# Shaping an antibody interface against a DUF4242 protein

Our target is a DUF4242 domain-containing protein from an unclassified Mesorhizobium, possibly just one domain of it: MQKYIIERAIPKVGTFEREQLREASRVSNTVLAELGPEIQWVESFVAEDKTFCVYLAKDEEIIQRHAKMSGFPATKITQVKRLFDPTTAHAGA

Our starting binder is an antibody Fv, numbered sequentially along each chain: VH: EVQLVESGGGLVQPGGSLRLSCAASGFDFEYDYMNWVRQAPGKGLEWVGFIRPGDEDGTTEYSTSVKGRFTISRDNSKNTLYLQMNSLRAEDTAVYYCARRTFFLYFTFWGQGTLVTVSS VL: DIQMTQSPSSLSASVGDRVTITCRASSSKLFNHWYQQKPGKAPKLLIYDTSRLQSGVPSRFSGSGSGTDYTLTISSLQPEDFATYYCQQFYYDQWTFGQGTKLEIK

Predicted starting complex, target first:
């Protein structure tokens, strides 16, 4: 499984009420259940006019299928190659 | 408070063209997905197409029955949705509704419609 | 492509009756929505995401189903419920409506 960041252009998504986010989550979870274990939603970050969604998936194709089945835009799909954080500065990390 | 008002319907000959307008008020038009849905006299509803709010990867989708003949556009400064209909056929005779869809996959508000009649 | 068949295409019923309308899609879908249309008026959303009631819609309306088969139920029919009902589904940026079910007063 590879990690991906999906950008979704959704104007004013930063103003969504909790119930709208709840509905979006239900829609996503319904599609994920249909697609099976080769795609997993980790978390999403909600900015003013877009979301950054973190997924684990077999490939980009299954992410595109999720987008087409849910109606959610998949504006840009970026594969994560590696991670680093403040602890990376330490030798042996 | 939400209002959608269609206009521009009328009588047109087969092969002709017509442009419909939908004036929107009471919501932030530029952030919503806008749709056209039609209903032939005495018949059911048929989705025509939609236009996205300012999306980078194409802005419209169409049903197979109208693709290549109809063009949806919007003018966000005028809060107006358009349907350009070309190469009209008798089977395009219908009441045309504009319908508001926010992010979600169902139509939350509909205009009252405008009648298009295509006949010789 | 996707076709949706509603059953029955029309029915007559009395005030107070329990009414069930079904919608069958040509292939399995995940979401189904229901609309009410009165003569000379635009459609109105009743049920979204298969079973969720739109704000302002009476609780006598309910929706259920999965796969290819979906239902709209009116538990106790009222005079204002005589209308045509449409199911609607989405798949891959396409919206499809059923042919409609006309509900008439007996």
């Amino acid at each position: 499984m590879q990690k991906y960041i999906i950008e979704r252009a959704i104007p004013k998504v930063g103003t969504f009420e909790r119930e709208q986010l709840r509905e979006a989550s239900r829609v996503s979870n319904t599609v994920l259940a249909e697609l099976g274990p080769e795609i997993q939603w980790v978390e999403s970050f909600v900015a003013e006019d877009k979301t950054f969604c973190v997924y684990l998936a077999k490939d980009e194709e299954i992410i595109q299928r999720h987008a087409k089945m849910s109606g959610f835009p998949a504006t840009k799909i970026t594969q994560v190659k590696r991670l680093f954080d403040p602890t990376t500065a330490h030798a042996g990390a | 408070e939400v209002q959608l008002v269609e206009s521009g319907g009328g009588l047109v000959q087969p092969g002709g063209s017509l442009r419909l307008s939908c004036a929107a008020s009471g919501f932030d038009f530029e952030y919503d997905y806008m749709n056209w849905v039609r209903q032939a006299p005495g018949k059911g509803l048929e989705w025509v197409g939609f236009i996205r709010p300012g999306d980078e990867d194409g802005t419209t989708e169409y049903s197979t029955s109208v693709k290549g003949r109809f063009t949806i556009s919007r003018d966000n400064s005028k809060n107006t949705l358009y349907l350009q209909m070309n190469s009209l056929r008798a089977e395009d005779t219908a009441v045309y509704y504009c319908a508001r869809r926010t992010f979600f996959l169902y139509f939350t508000f509909w205009g009252q419609g405008t009648l298009v009649t295509v006949s010789s | 492509d996707i076709q949706m068949t509603q059953s029955p295409s029309s029915l007559s019923a009395s005030v107070g009756d329990r009414v069930t309308i079904t919608c069958r899609a040509s292939s399995s879908k995940l979401f189904n929505h229901w609309y009410q249309q009165k003569p000379g008026k635009a459609p109105k959303l009743l049920i979204y995401d298969t079973s969720r009631l739109q704000s302002g819609v009476p609780s006598r309306f309910s929706g259920s189903g999965s796969g290819t088969d979906y239902t709209l139920t009116i538990s106790s029919l009222q005079p204002e419920d005589f209308a045509t009902y449409y199911c609607q589904q989405f798949y891959y940026d396409q919206w499809t409506f059923g042919q409609g079910t006309k509900l008439e007063i007996k």

The site combines helices and loops. On the target, I10, P11, K12 and F16 lie in a loop region, followed by a helical face running from Q20 to E34. Another helical stretch, R65 to S70, leads into the G71–P73 loop. The antibody's heavy chain covers the loops and the area around target E23, while its light chain lies mostly along the helices.

Every structure and outcome here is a model's prediction, with no laboratory measurement behind it. We compare each design with the best so far, the working design, and carry swaps forward only when they improve on it.

## The helical faces

We begin with heavy-chain F104L and light-chain Y92E, and predicted affinity falls. In CDR-H3, F104 lies across target Q20, E23 and A24, whereas the smaller leucine holds only E23. In CDR-L3, glutamate just grazes target K68, which the tyrosine packed against. Either loss could matter.

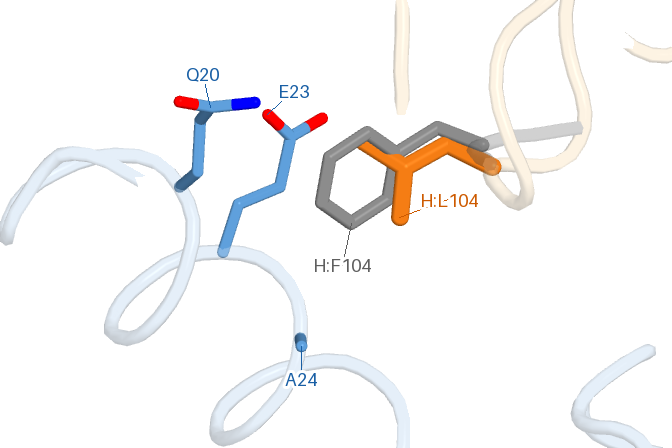
Heavy-chain F104L beside target Q20, E23 and A24, with the old side chain in gray, the new in orange and target residues in blue. Dashes in these pictures mark polar contacts in a single prediction; some don't hold up in repeat predictions, and the text doesn't count them.

Next, heavy-chain F104G with light-chain L30P is predicted to impair binding severely. Glycine removes the ring at 104, and proline constrains CDR-L1 where leucine rested on target V31, E34 and M69. The model cannot place this binder reliably, so we have no new contacts to read.

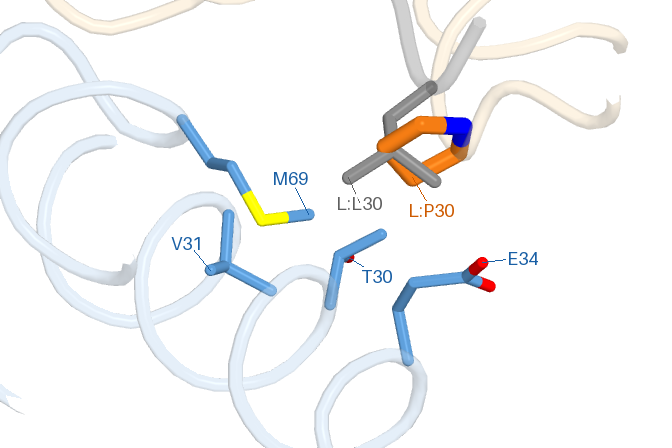
Light-chain L30P with target T30, V31, E34 and M69.

With light-chain Y92D alone, the modelled interaction gets stronger. Aspartate still packs against target K68, and their backbones now form a hydrogen bond. Neighboring light-chain Y91 also settles onto K68 and M69. Perhaps the short, acidic side chain lets the loop sit closer to this basic helix. Y92D enters the working design.

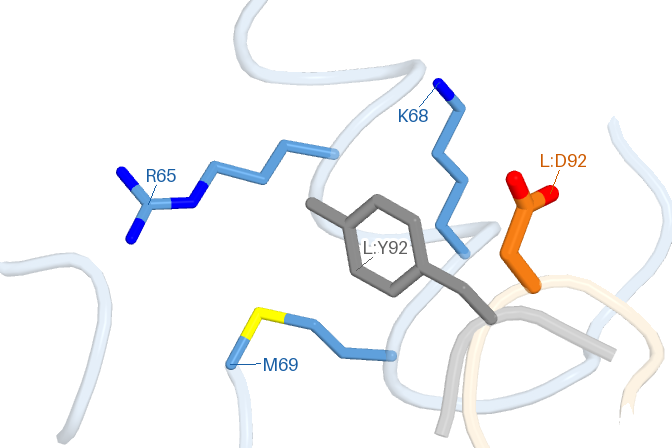
Light-chain Y92D near target R65, K68 and M69.

## CDR-H3 and CDR-L2

Heavy-chain F103L paired with light-chain T50A is expected to hurt. F103, in CDR-H3, sits among target I10, F16, F72 and P73, a hydrophobic cluster well suited to a phenyl ring. Leucine keeps all but P73. Light-chain position 50 makes no lasting contact either way, yet the backbone bond from light-chain D92 disappears. We cannot say which swap is responsible.

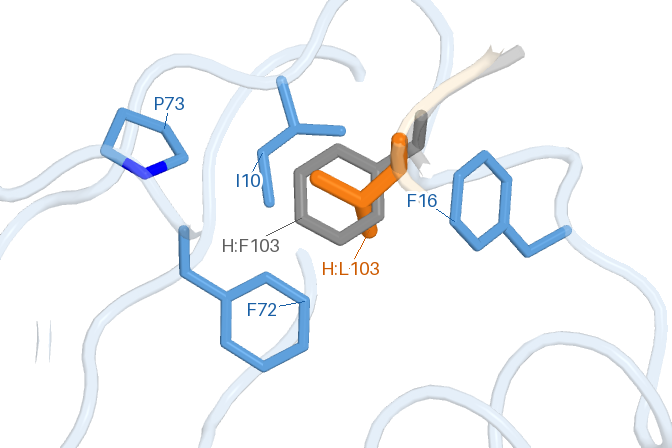
Heavy-chain F103L among target I10, F16, F72 and P73.

Combining heavy-chain F104W with light-chain R52E lowers predicted affinity. Tryptophan covers the same target residues as phenylalanine: Q20, E23 and A24. In CDR-L2, R52 packed against target R26 despite their like charges, and glutamate loses that contact. Opposite charges alone do not guarantee a salt bridge.

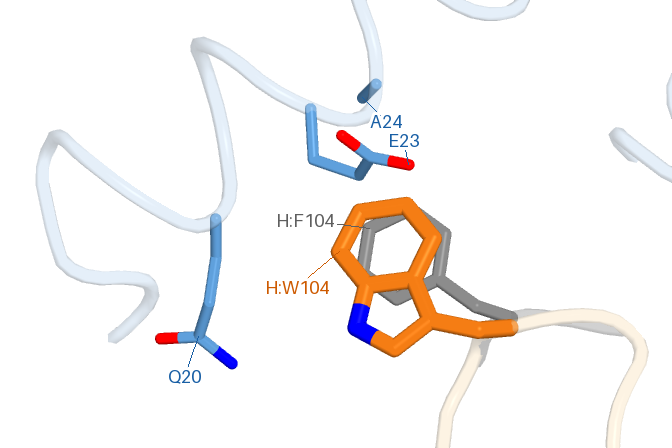
Heavy-chain F104W against target Q20, E23 and A24.

## The loops around P11 and P73

Heavy-chain Y31D/D55A is predicted to stabilize the complex. In CDR-H1, tyrosine simply packed against target K12; aspartate forms a salt bridge with it and also touches P11. In CDR-H2, alanine rests on target P11, where the old aspartate had no steady partner. An acid beside lysine and a methyl group beside proline both make chemical sense, and we keep the pair.

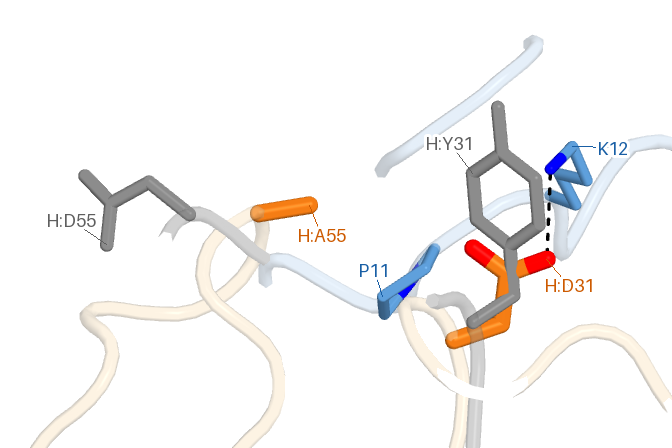
Heavy-chain Y31D/D55A beside target P11 and K12.

Now take heavy-chain F103Y, which weakens the modelled interaction. The ring trades target F16 for P11 while keeping I10, F72 and P73, and heavy-chain P53 and F104 lose their packing on P11 and Q20, respectively. The added hydroxyl probably fits poorly in this nonpolar cluster and nudges the ring aside.

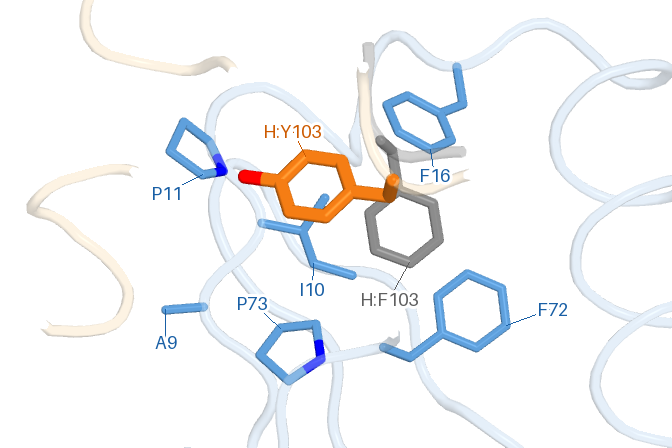
Heavy-chain F103Y with target A9, I10, P11, F16, F72 and P73.

Heavy-chain P53N/T108D leaves predicted affinity about where it was. Asparagine in CDR-H2 only brushes target P11, which proline packed against, and position 108 has no steady contact before or after. Light-chain Y91 and D92 gain polar contacts with target R65, possibly offsetting the lost packing. The working design stands.

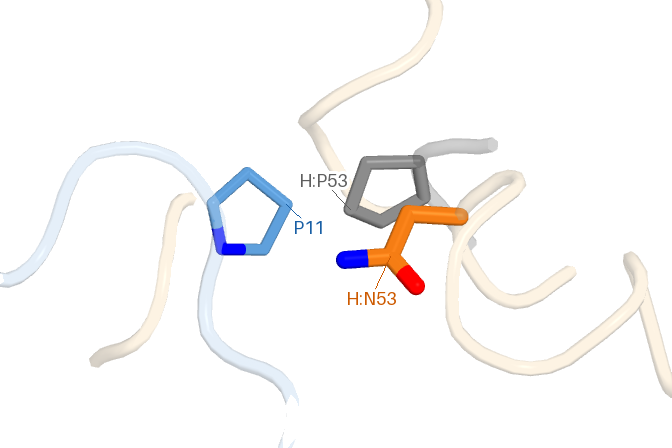
Heavy-chain P53N next to target P11.

## Across the Q20–E34 helix and the K12 edge

Heavy-chain F104R together with light-chain F31G is predicted to destabilize the complex sharply. Arginine hardly reaches target Q20 and E23, even though E23 offers an opposite charge. Glycine gives up the CDR-L1 ring's coverage of target V27, T30 and V31. The binder shifts and loses packing at P11 and K12 too, suggesting that one or both rings help position it.

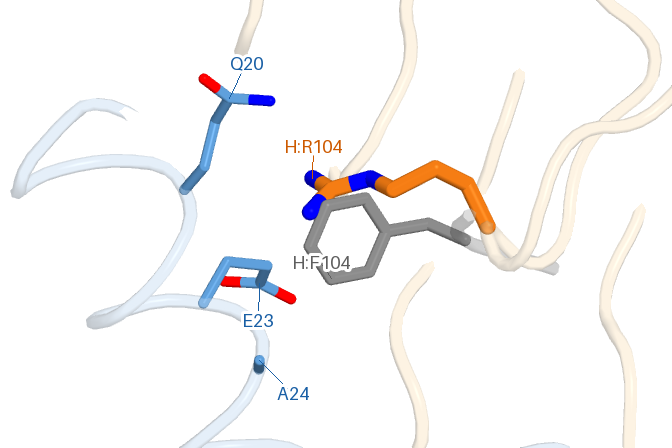
Heavy-chain F104R near target Q20, E23 and A24.

Predicted affinity falls with heavy-chain D31W. Tryptophan still packs on target P11 and K12 but cannot form the salt bridge. Because this swap comes alone, it supports the inference that charge serves this position better than aromatic bulk.

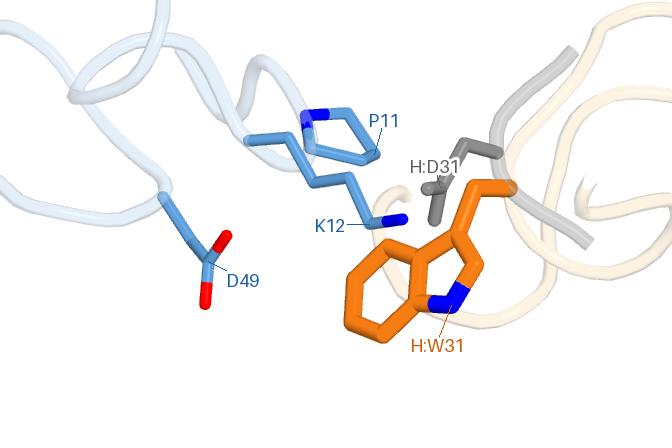
Heavy-chain D31W with target P11, K12 and D49.

## CDR-L3 and the hydrophobic cluster

Light-chain Y91V is predicted to impair binding. Tyrosine lay against target K68 and M69, while valine makes no steady contact, and the backbone bond from light-chain D92 to K68 goes as well. The long aromatic side chain seems to hold this loop against the helix.

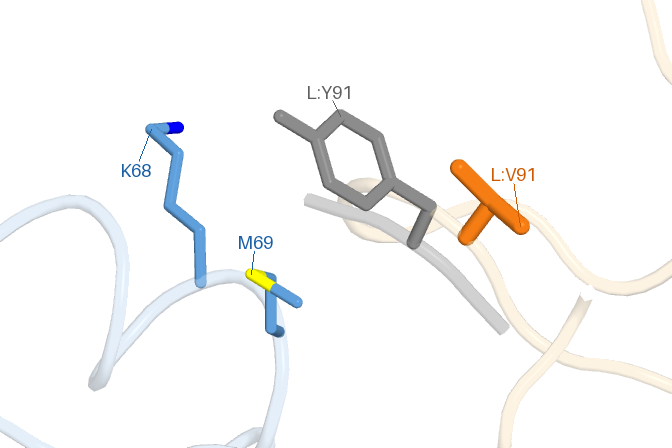
Light-chain Y91V near target K68 and M69.

Heavy-chain F103L, this time alone, makes little difference to the modelled interaction, so we do not keep it. Leucine again retains target I10, F16 and F72 and lets go of P73, while light-chain D92 and D93 gain salt bridges to K68. The cluster apparently accepts another nonpolar side chain. That casts suspicion on light-chain T50A in the earlier pair, but the working design has changed since then.

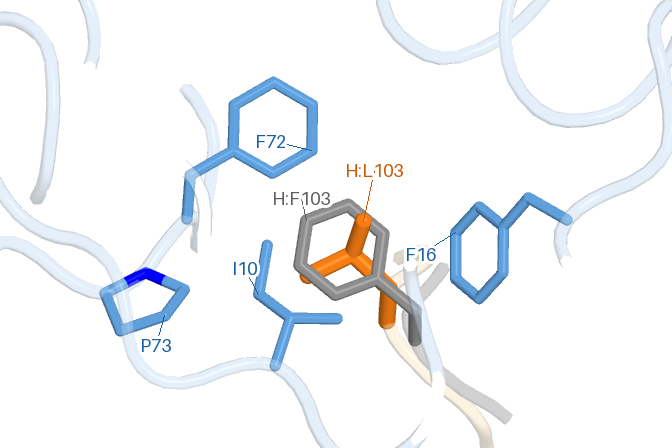
Heavy-chain F103L with target I10, F16, F72 and P73.

## Polar contacts at A9, E23 and K12

Predicted affinity rises with heavy-chain E56N/Y106R. In CDR-H2, glutamate packed against target A9 and P73; asparagine instead hydrogen-bonds to the backbone of A9, at the end of a strand. In CDR-H3, arginine replaces tyrosine's hydrogen bond and packing at target E23 with a salt bridge. Elsewhere, heavy-chain F104 reaches F16, and light-chain Y91 and D92 engage R65. Either swap could supply the gain, and both join the working design.

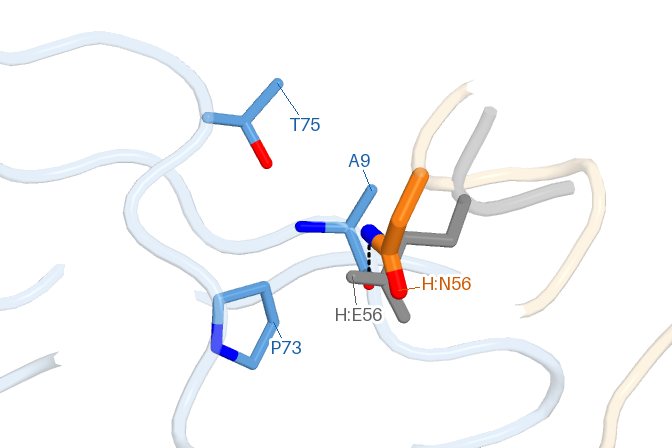
Heavy-chain E56N beside target A9, P73 and T75.

Heavy-chain D28T/D57G is expected neither to help nor to hurt, and we leave it behind. Threonine in CDR-H1 gives up a salt bridge to target K12, and position 57 has no steady partner in either form. Heavy-chain D31 still pairs with K12, which may make D28 dispensable. A new hydrogen bond from heavy-chain R101 to the target G71 backbone could also compensate.

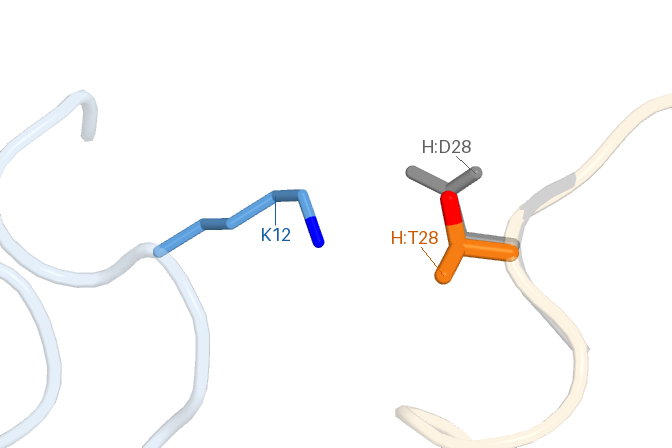
Heavy-chain D28T near target K12.

## From F16 to V31 and the flanking charges

With heavy-chain D31P/F104N, the modelled interaction gets much weaker. Proline keeps target P11 but loses the K12 salt bridge. Asparagine packs against and hydrogen-bonds to target E23, yet abandons F16, Q20 and A24. The new bond is probably poor payment for a lost charge pair and a broad nonpolar surface.

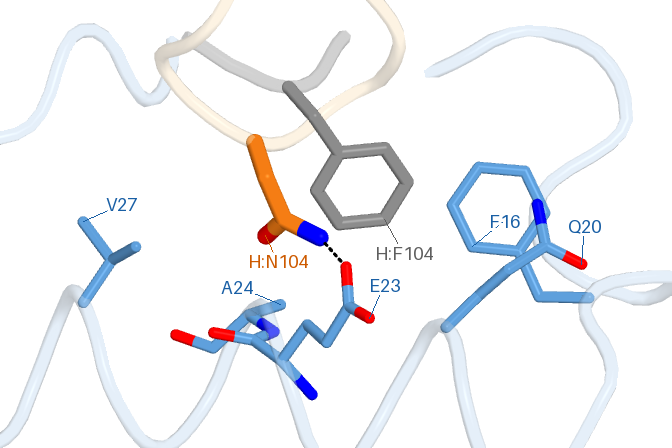
Heavy-chain F104N with target F16, Q20, E23, A24 and V27.

Heavy-chain R101N with light-chain R52E brings a steep fall in predicted affinity. Here the glutamate does form a salt bridge with target R26, and R101 in CDR-H3 had only grazed G71 before asparagine lost touch. Those direct contacts do not explain the result. Heavy-chain F104 does slip off F16 and Q20, and light-chain D92 loses R65, so the cost may be indirect.

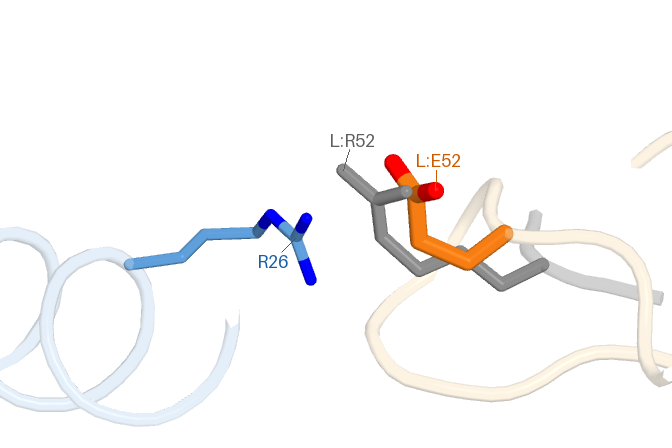
Light-chain R52E beside target R26.

Heavy-chain F104V plus light-chain F31V is expected to hurt. The heavy-chain valine keeps target Q20 and E23 but misses F16 and A24. The light-chain valine only skims R26 and V27, where the ring covered V27, T30 and V31. Valine is hydrophobic, but it seems too short to span these surfaces.

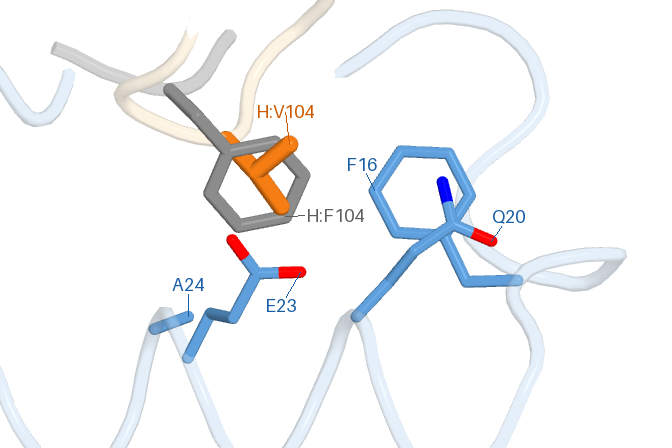
Heavy-chain F104V near target F16, Q20, E23 and A24.

Heavy-chain D31E with light-chain D49Y is predicted to impair binding greatly. Glutamate preserves both the target P11 contact and the K12 salt bridge. In CDR-L2, tyrosine exchanges aspartate's salt bridge with target R26 for packing on V27. That lost charge pair is the likelier cause, though the swaps are not tested separately.

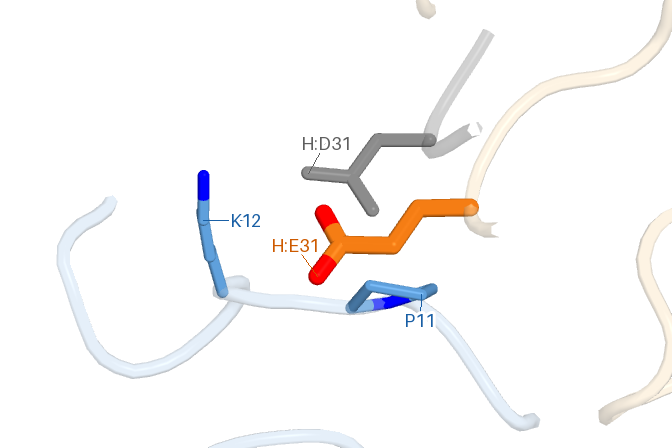
Heavy-chain D31E beside target P11 and K12.

## The whole interface

The best design overall carries heavy-chain Y31D/D55A/E56N/Y106R and light-chain Y92D. Its predicted binding is far stronger than that of the starting Fv, and the model is confident in its interface.

Here is its sequence: VH: EVQLVESGGGLVQPGGSLRLSCAASGFDFEDDYMNWVRQAPGKGLEWVGFIRPGANDGTTEYSTSVKGRFTISRDNSKNTLYLQMNSLRAEDTAVYYCARRTFFLRFTFWGQGTLVTVSS VL: DIQMTQSPSSLSASVGDRVTITCRASSSKLFNHWYQQKPGKAPKLLIYDTSRLQSGVPSRFSGSGSGTDYTLTISSLQPEDFATYYCQQFYDDQWTFGQGTKLEIK

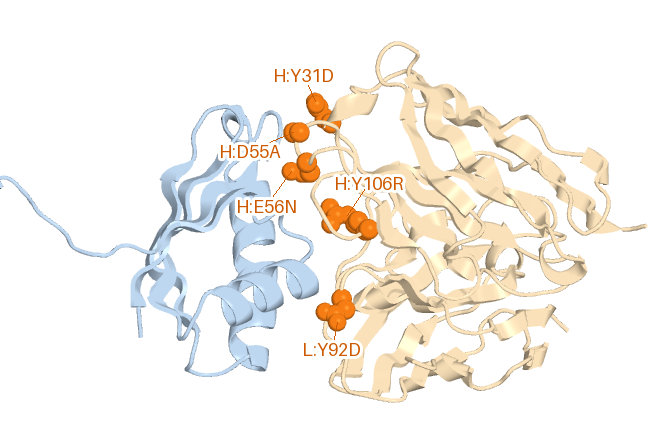
The final complex, with the target in pale blue, the binder in pale orange and side chains that differ from the start as orange spheres.

So what does this target want? The predictions favor a nonpolar center. Heavy-chain 103 takes phenylalanine or leucine against target I10, F16 and F72. Phenylalanines at heavy-chain 104 and light-chain 31 cover the helix from Q20 to V31, with light-chain L30 alongside. Every design that replaces one of these three fares worse, although always with another swap present. Light-chain 91 favors tyrosine over valine against the other helix.

Around that center, the predictions favor matched charges: heavy-chain D31 with target K12, heavy-chain R106 with E23, light-chain D49 with R26, and light-chain D92 near R65 and K68. In CDR-H2, the favored design places a small alanine at 55 against target P11 and an asparagine at 56 against the A9 backbone.

They argue against a hydroxyl on the heavy-chain 103 ring, against shrinking the side chains that cover the helices, and against trading the acids at heavy-chain 31 or light-chain 49 for aromatic bulk. And treat charge reversal at light-chain 52 with caution: neither design carrying it is favored, even when the salt bridge forms.